The target is the co-chaperone protein HscB from Klebsiella pneumoniae.

Target sequence: MDYFTLFGLPASYTLSLEQLAVRYQDLQRQYHPDKFASAPAAEQLAAVQHSATINQAWQTLRHPLTRAEYLLSLHGFDLASEQHTVRDTAFLMEQLELREELDEIGQAKDEARLEAFIKRVKALFDTRHQLMVEQLQNETWDAAADTVRKLRFLDKLRSSAEELEEKLLDF

Starting minibinder: SNEPVKELKADLKAFMAFQDKLSKGERKKILDRLQKMADAIADEYDREGRPDLLDDVEIIKDIIEDDRQ

Predicted structure:
Amino acid sequence: MDYFTLFGLPASYTLSLEQLAVRYQDLQRQYHPDKFASAPAAEQLAAVQHSATINQAWQTLRHPLTRAEYLLSLHGFDLASEQHTVRDTAFLMEQLELREELDEIGQAKDEARLEAFIKRVKALFDTRHQLMVEQLQNETWDAAADTVRKLRFLDKLRSSAEELEEKLLDF
Amino acid sequence: SNEPVKELKADLKAFMAFQDKLSKGERKKILDRLQKMADAIADEYDREGRPDLLDDVEIIKDIIEDDRQ
Repeated sequence: MDYFTLFGLPASYTLSLEQLAVRYQDLQRQYHPDKFASAPAAEQLAAVQHSATINQAWQTLRHPLTRAEYLLSLHGFDLASEQHTVRDTAFLMEQLELREELDEIGQAKDEARLEAFIKRVKALFDTRHQLMVEQLQNETWDAAADTVRKLRFLDKLRSSAEELEEKLLDF
Repeated sequence: SNEPVKELKADLKAFMAFQDKLSKGERKKILDRLQKMADAIADEYDREGRPDLLDDVEIIKDIIEDDRQ
């Protein structure tokens, strides 16, 4: 049983986060270990395991990249176990240049440049995210997998930039 | 210190700009050297407990592997 079926949702990247949250809350109420406190130890263990599965499914489907990765896994693309499979030298060189720029911003402690940098990385992410959505809708799974691999790099860069922003706010 | 990574980046950029003028054997020798440098830097950062410094090195390793293809 896949996670979409677990929540009674179609296997689609586009979903209602509100519906997902409602289904998650319903499943947690049904299978929370507290409901099994008087049950035999085997049933208590099964409830804990099922509740953990519900939680993992929830965390996977509520976040855009993990949702996309999960959907791709249902179509034969296991990105979670891959080791750096981007085949695009120009993209990778661009990532190095962006990380060098972020280092320069941090050394200069230039908060205005950092804010602009974060907005720029978000725009790069949003552009490729829109492309990924179209690729998933068109069921071009190979192309979508490639786009998700690049989105992972951009998400990591954004996290690094936000981490630097936190450090600079403490001065 | 990120000085070793900065030197590796500069060497990689120079190679990428010049590689069209190299033989296949010459390219392989330089890529092998860049790989060894990247591995040594990554080992040093691991020993220092600085996984925050590994991101650039891992991207460089991906570029080297992609360029070999």

Nothing here was measured in the lab; the structures and the effects on binding are all computational predictions.

The first design carries K13H, in the binder's first helix, where K13 forms a salt bridge with target E100. With K13H, the binder is expected to bind less tightly. The histidine rests against target M93, E97 and E100 and hydrogen bonds to E100, but the salt bridge is gone. A mostly neutral ring probably suits this acidic patch less well than a positive lysine. The starting sequence remains the baseline.

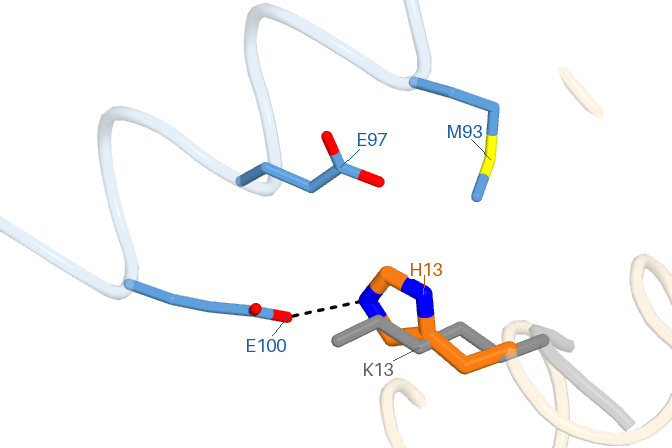
K13H, with the old side chain in gray, the new one in orange, and target M93, E97 and E100 in blue. These views use one predicted model apiece and draw its polar contacts as dashes; only those that persist from model to model count as bonds in the text.

In the binder's third helix, D62G removes an aspartate that hydrogen bonds to target H84 and lies against H84 and L92. The thing to know about D62G is that it leaves the predicted interaction about where it was. Glycine only grazes target L92, which suggests that the aspartate's contacts bring little net benefit. The mutation is not kept.

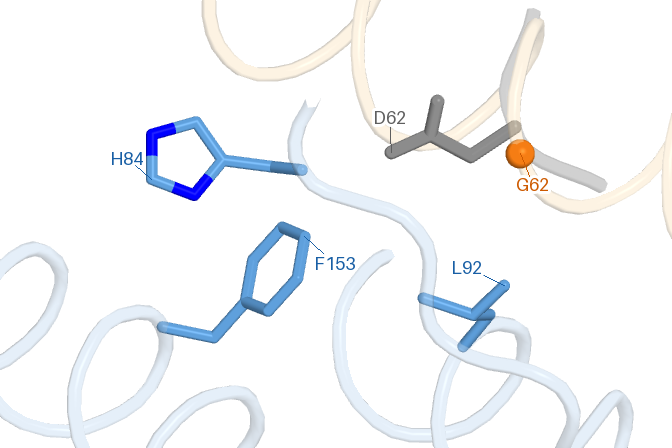
D62G beside target H84, L92 and F153.

D56R reverses a charge on the same helix, where D56 leans on target R99. With D56R, the binder may well bind more avidly, according to the prediction. The arginine lies along target L96, R99 and E100 and forms salt bridges with E100 and D103, while binder K9 replaces K13 as a partner for E100. Despite target R99, this neighborhood is acidic, so trading away a negative charge plausibly helps. This design becomes the baseline.

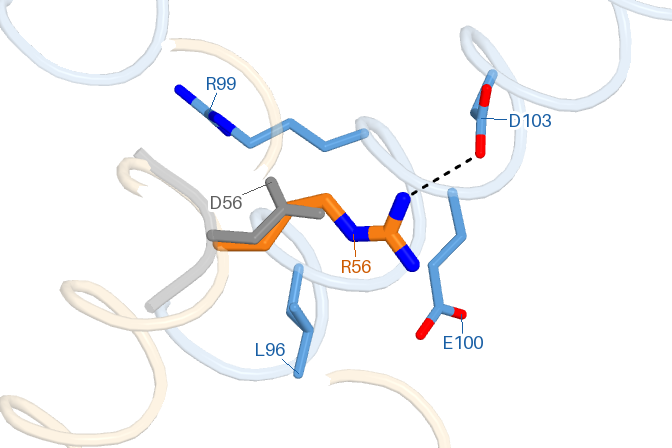
D56R with target L96, R99, E100 and D103.

The next design combines R56Q, V57I, D62A and D66S. In the baseline, R56 pairs with target E100 and D103, V57 has no consistent contact, D62 touches target T85 and L92, and D66 forms a salt bridge with target R87 and hydrogen bonds to T89. Against the target, this set makes for a worse predicted binder. Q56 still touches target L96 and R99, I57 stays out of contact, A62 meets H84 and L92, and S66 keeps a hydrogen bond to T89. The lost salt bridges may be responsible, but no single mutation can be blamed, and none is kept.

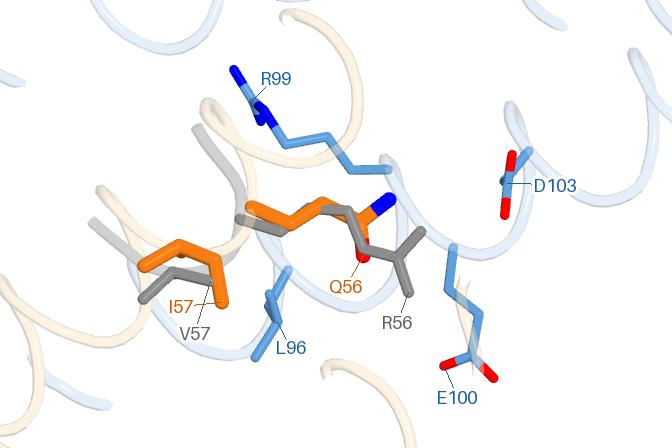
R56Q and V57I, with target L96, R99, E100 and D103.

D52G, R56D, I59K and I63A also arrive together. Binder D52 has no lasting contact and R56 holds its salt bridges, while I59 nestles among target L92, Q95, L96, R99 and F153, and I63 covers target L92 and M93. The binder with these mutations is a far weaker predicted hit than the baseline. It adopts a different pose, with G52 grazing target R99, D56 pairing with R99, K59 against H84 and F153, and A63 against R87. Stripping away hydrophobic contact while restoring the acid at 56 probably undermines the original fit. The baseline stands.

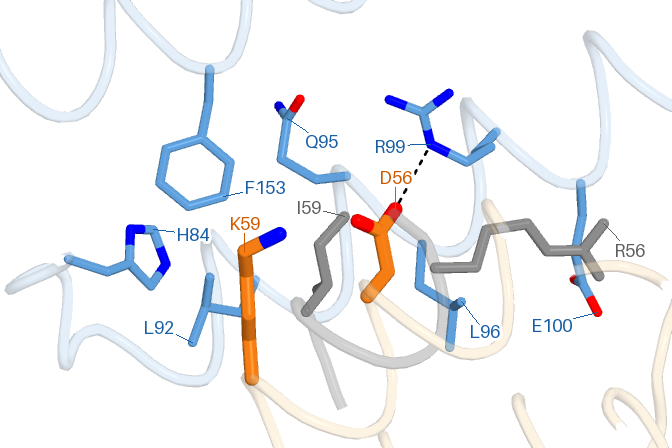
I59K and R56D, with target H84, L92, Q95, L96, R99, E100 and F153.

D62S puts a small, neutral side chain in place of the aspartate touching target T85 and L92. Swap in D62S and the binder is predicted to bind much like the baseline. Serine hydrogen bonds to target T85, while binder D55 loses its salt bridges to target R99 and K156. These changes may offset each other, and the serine is not kept.

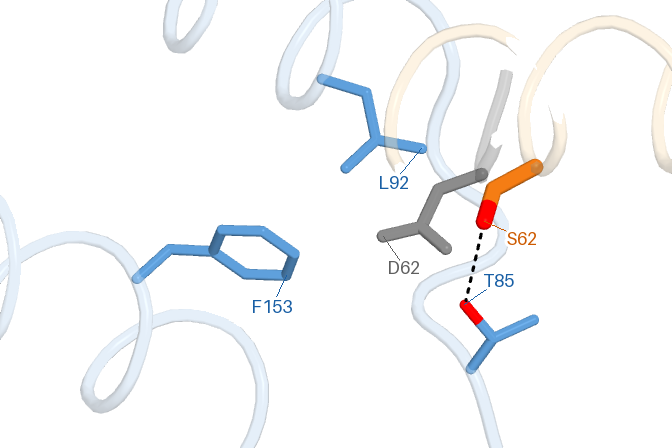
D62S near target T85, L92 and F153.

At the start of the first helix, N2T replaces an asparagine that hydrogen bonds to target D103. With N2T, the binder is expected to bind about as tightly. Threonine hardly reaches D103, so that hydrogen bond appears dispensable. The baseline keeps N2.

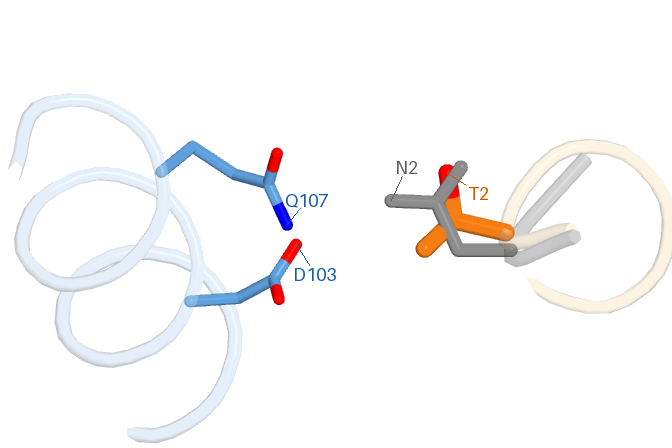
N2T with target D103 and Q107.

D62I places a branched, hydrophobic side chain where the aspartate meets target T85 and L92. The thing to know about D62I is that it slightly strengthens the predicted interaction. Isoleucine settles against target L92, and a nonpolar partner for that leucine may supply what glycine and serine could not. D62I joins D56R in the baseline.

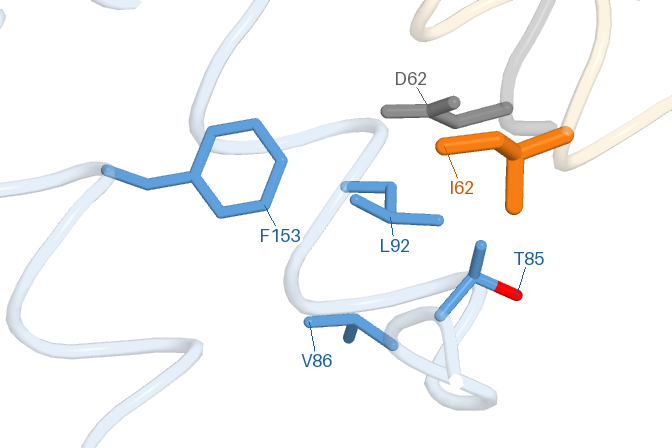
D62I among target T85, V86, L92 and F153.

K9V shortens a first-helix lysine that lies across target M93, L96 and E100 and forms salt bridges with E97 and E100. With K9V, the prediction is that the binder may well bind just as before. Valine touches only target L96. The lost salt bridges seem to cost little, perhaps because exposed charges interact nearly as well with water. K9 stays.

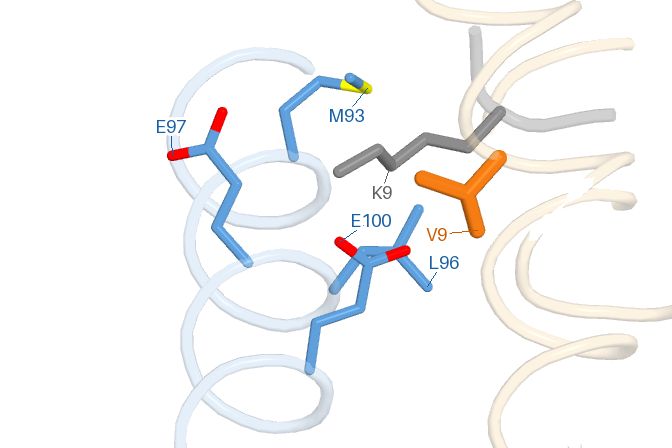
K9V facing target M93, L96, E97 and E100.

K9Y puts an aromatic ring in place of the same lysine and its links to target E97 and E100. Against the target, K9Y makes for an essentially unchanged binder in the prediction. Tyrosine spreads over target M93, L96, E97 and E100, with hydrogen bonds to E97 and the M93 backbone. These contacts apparently offer no advantage over lysine's, and the baseline holds.

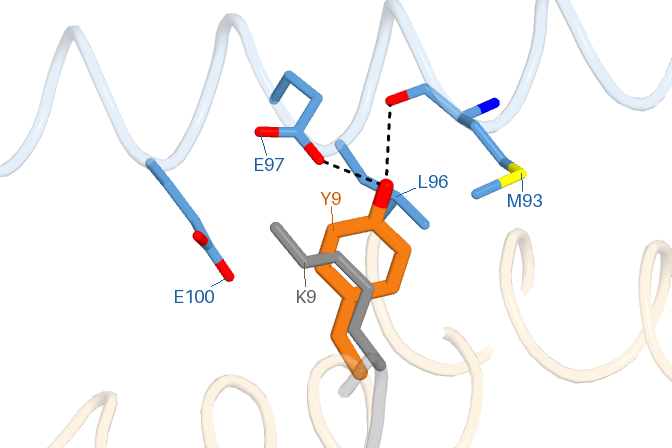
K9Y facing target M93, L96, E97 and E100.

D66E lengthens an aspartate that, in the current baseline, only skims target V86, R87, D88 and T89. The binder with D66E is computed to be a hit comparable to the baseline. Glutamate reaches target R87 and forms a salt bridge, but pairing with a loop residue at the edge of the site may be worth little. The baseline keeps D66.

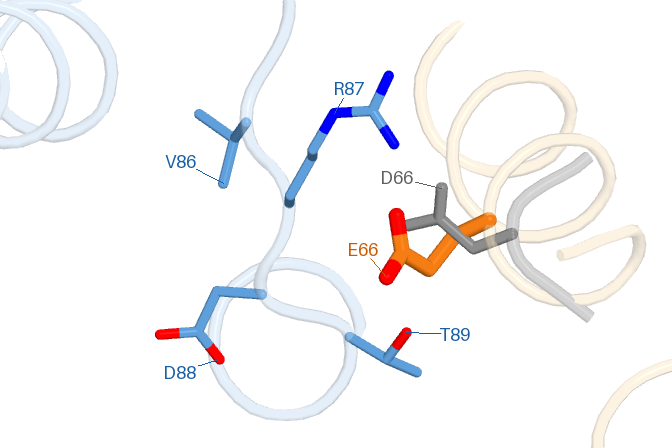
D66E alongside target V86, R87, D88 and T89.

K9R preserves the positive charge with which binder K9 engages target E97 and E100. Swap in K9R and predicted binding ends up about level with the baseline. Arginine keeps both salt bridges and lies against target M93, L96 and E97. With valine, tyrosine and arginine all matching lysine, position 9 looks permissive, and it is left as it is.

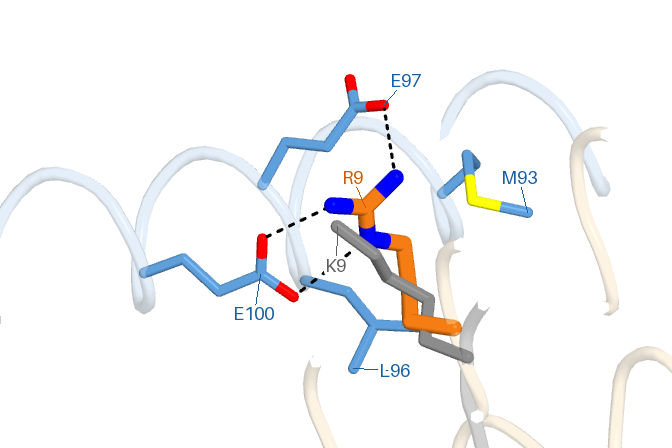
K9R facing target M93, L96, E97 and E100.

Farther along the first helix, M16L changes a methionine resting on target T89 and M93. With M16L, the binder is expected to bind about as tightly. Leucine makes only glancing contact with either residue, suggesting that a close fit here is optional. M16 stays.

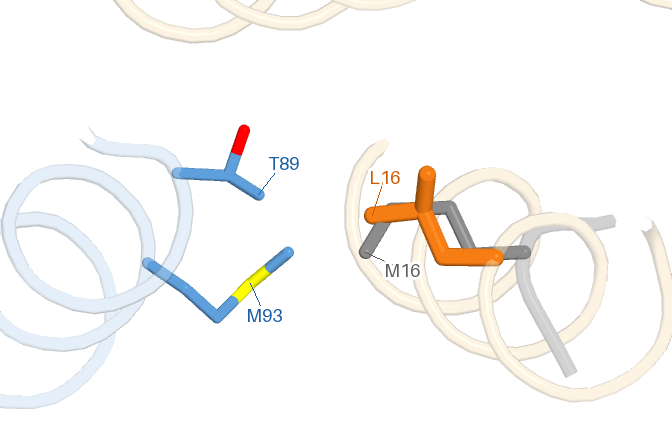
M16L next to target T89 and M93.

R56A trims away the arginine that lies on target L96 and R99 and pairs with D103. The thing to know about R56A is that it leaves the predicted interaction roughly unchanged. Alanine scarcely meets the target, but binder R50 picks up target D103, and binder K6 pairs with target E100 and E104. The earlier gain from D56R may therefore owe much to removing the aspartate, or these other positive residues may be compensating. The baseline retains R56.

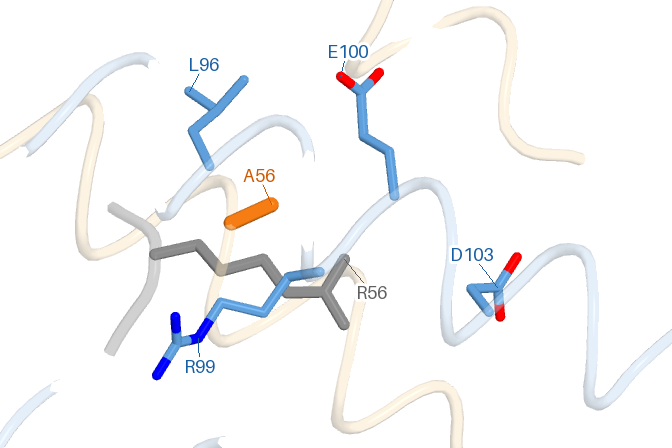
R56A with target L96, R99, E100 and D103.

K6Q, K9H, I59H and I63L alter both contacting helices. Binder K6 touches target E100, K9 pairs with target E97 and E100, I59 sits on target L92, L96 and F153, and I63 also meets L92. With these mutations, the binder may well bind far less avidly, by the prediction. No reliable pose emerges, so there are no new contacts to interpret. A polar histidine at 59 is a plausible cause, though this design does not isolate it. The set is dropped.

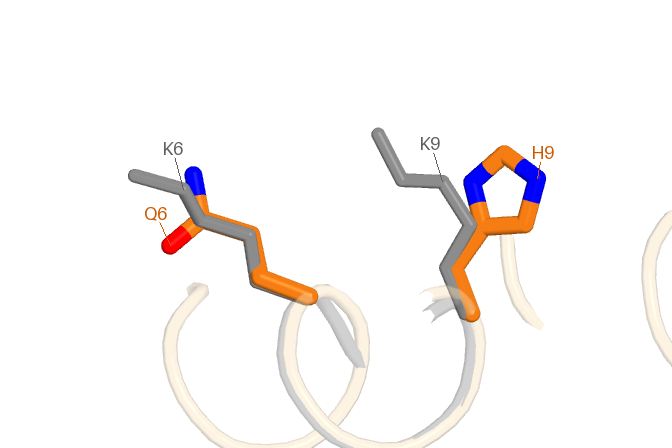
K9H and K6Q, with the old binder laid onto the new pose and no target residue close enough to be drawn.

Another design combines D52H, D55E, I62M and D66E. Beforehand, binder D52 has no stable contact, D55 pairs with target K156, I62 touches target L92, and D66 brushes the stretch around target R87. Against the target, this combination makes for a better predicted binder. E55 forms salt bridges with both target R99 and K156, M62 reaches target F153 as well as L92, E66 rests on target R87, and H52 grazes target S160 and E163. Longer side chains may span the gap more comfortably. D66E alone made little difference, but the credit cannot be divided further. The whole set enters the baseline.

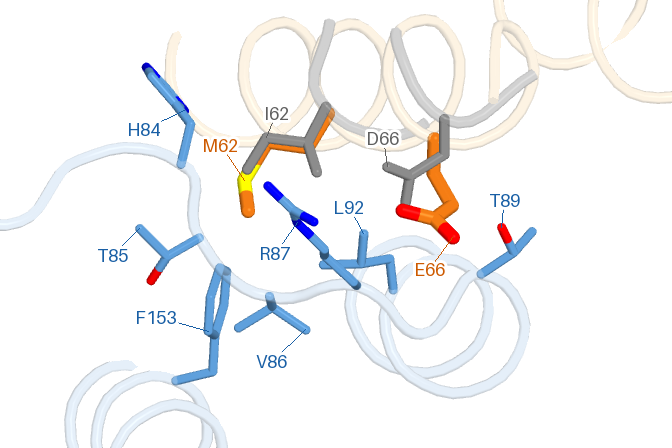
I62M and D66E, with target residues including R87, T89, L92 and F153.

L31F and E48A, at second-helix positions with no regular target contact, are combined with R56D and I59A. Binder R56 lies on target L96, R99 and E100 and pairs with D103, while I59 contacts target L92, Q95, R99 and F153. The binder with these mutations is a far weaker predicted hit, and it cannot be placed on the target with confidence. An acid near target E100 and D103, together with lost hydrophobic bulk at 59, could explain this, although effects on the binder's fold are also possible. The baseline stands.

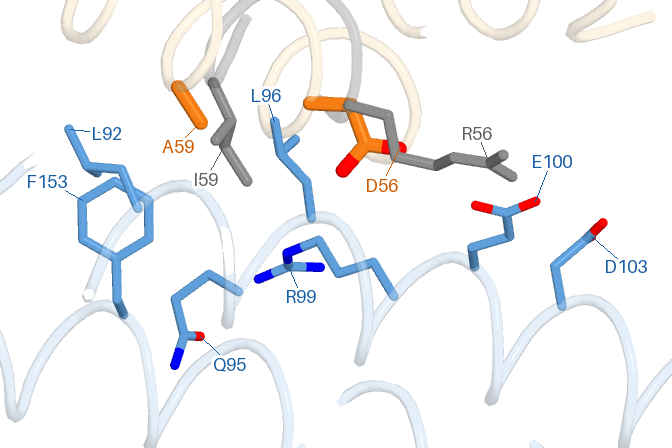
I59A and R56D, with target L92, Q95, L96, R99, E100, D103 and F153.

I63W enlarges the isoleucine that covers target L92 and M93. Swap in I63W and the binder ends up weaker in the prediction. Tryptophan contacts target T89, M93 and L96 but leaves L92, and binder K13 and M16 lose their contacts with target E97 and M93, respectively. The ring may be too bulky to let its neighbors sit close. I63 stays.

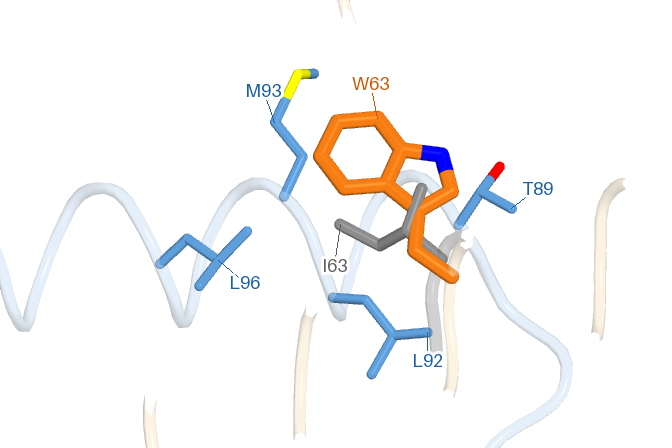
I63W among target T89, L92, M93 and L96.

M16W puts the same large ring on the first helix, where M16 touches target M93. With M16W, the binder is expected to bind about as tightly as the baseline. Tryptophan covers target T89 and M93, while binder N2 and K13 lose their polar links to target D103 and E97. As with leucine, the position seems tolerant, and the mutation is not kept.

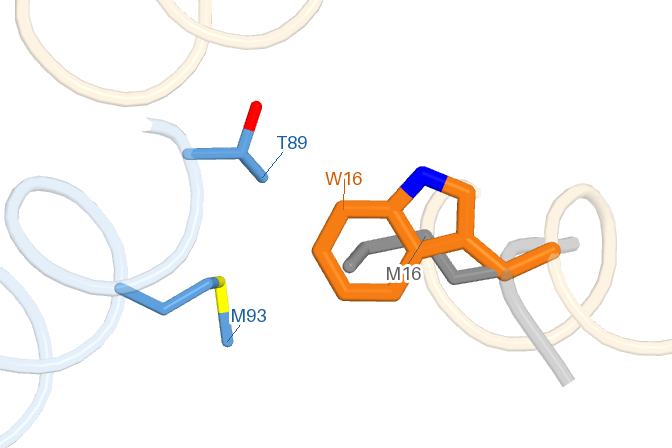
M16W next to target T89 and M93.

The best design overall carries D52H, D55E, D56R, D62M and D66E relative to the start. It is predicted to bind far better than the starting minibinder, and its interface is modelled with confidence.

Final sequence: SNEPVKELKADLKAFMAFQDKLSKGERKKILDRLQKMADAIADEYDREGRPHLLERVEIIKMIIEEDRQ

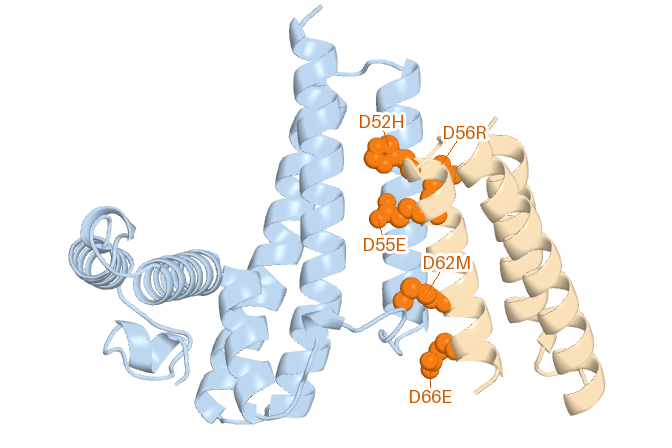
The final complex, with the target in pale blue, the binder in pale orange, and side chains that differ from the start as orange spheres.

The predictions favor a binder that lays a hydrophobic stripe across HscB's L92, M93, L96 and F153. Binder I59, I60, M62 and I63 supply it from the third helix. Isoleucine suits 63 better than tryptophan, and a nonpolar residue at 62 gives a slight edge. Every design that replaces I59 fares far worse, though always with other mutations present.

Around the stripe, the favored charges complement the target. Binder E55 reaches target R99 and K156 and binder E66 meets target R87, although their benefit is seen only as part of a group. Toward the target's acidic E97, E100 and D103, lysine is preferred to histidine at binder position 13, and either arginine or alanine serves at 56. Binder positions 2, 9 and 16 accept the single substitutions tried. The predictions argue against aspartate at 56, a bulky ring at 63, and combinations that make position 59 small, polar or charged.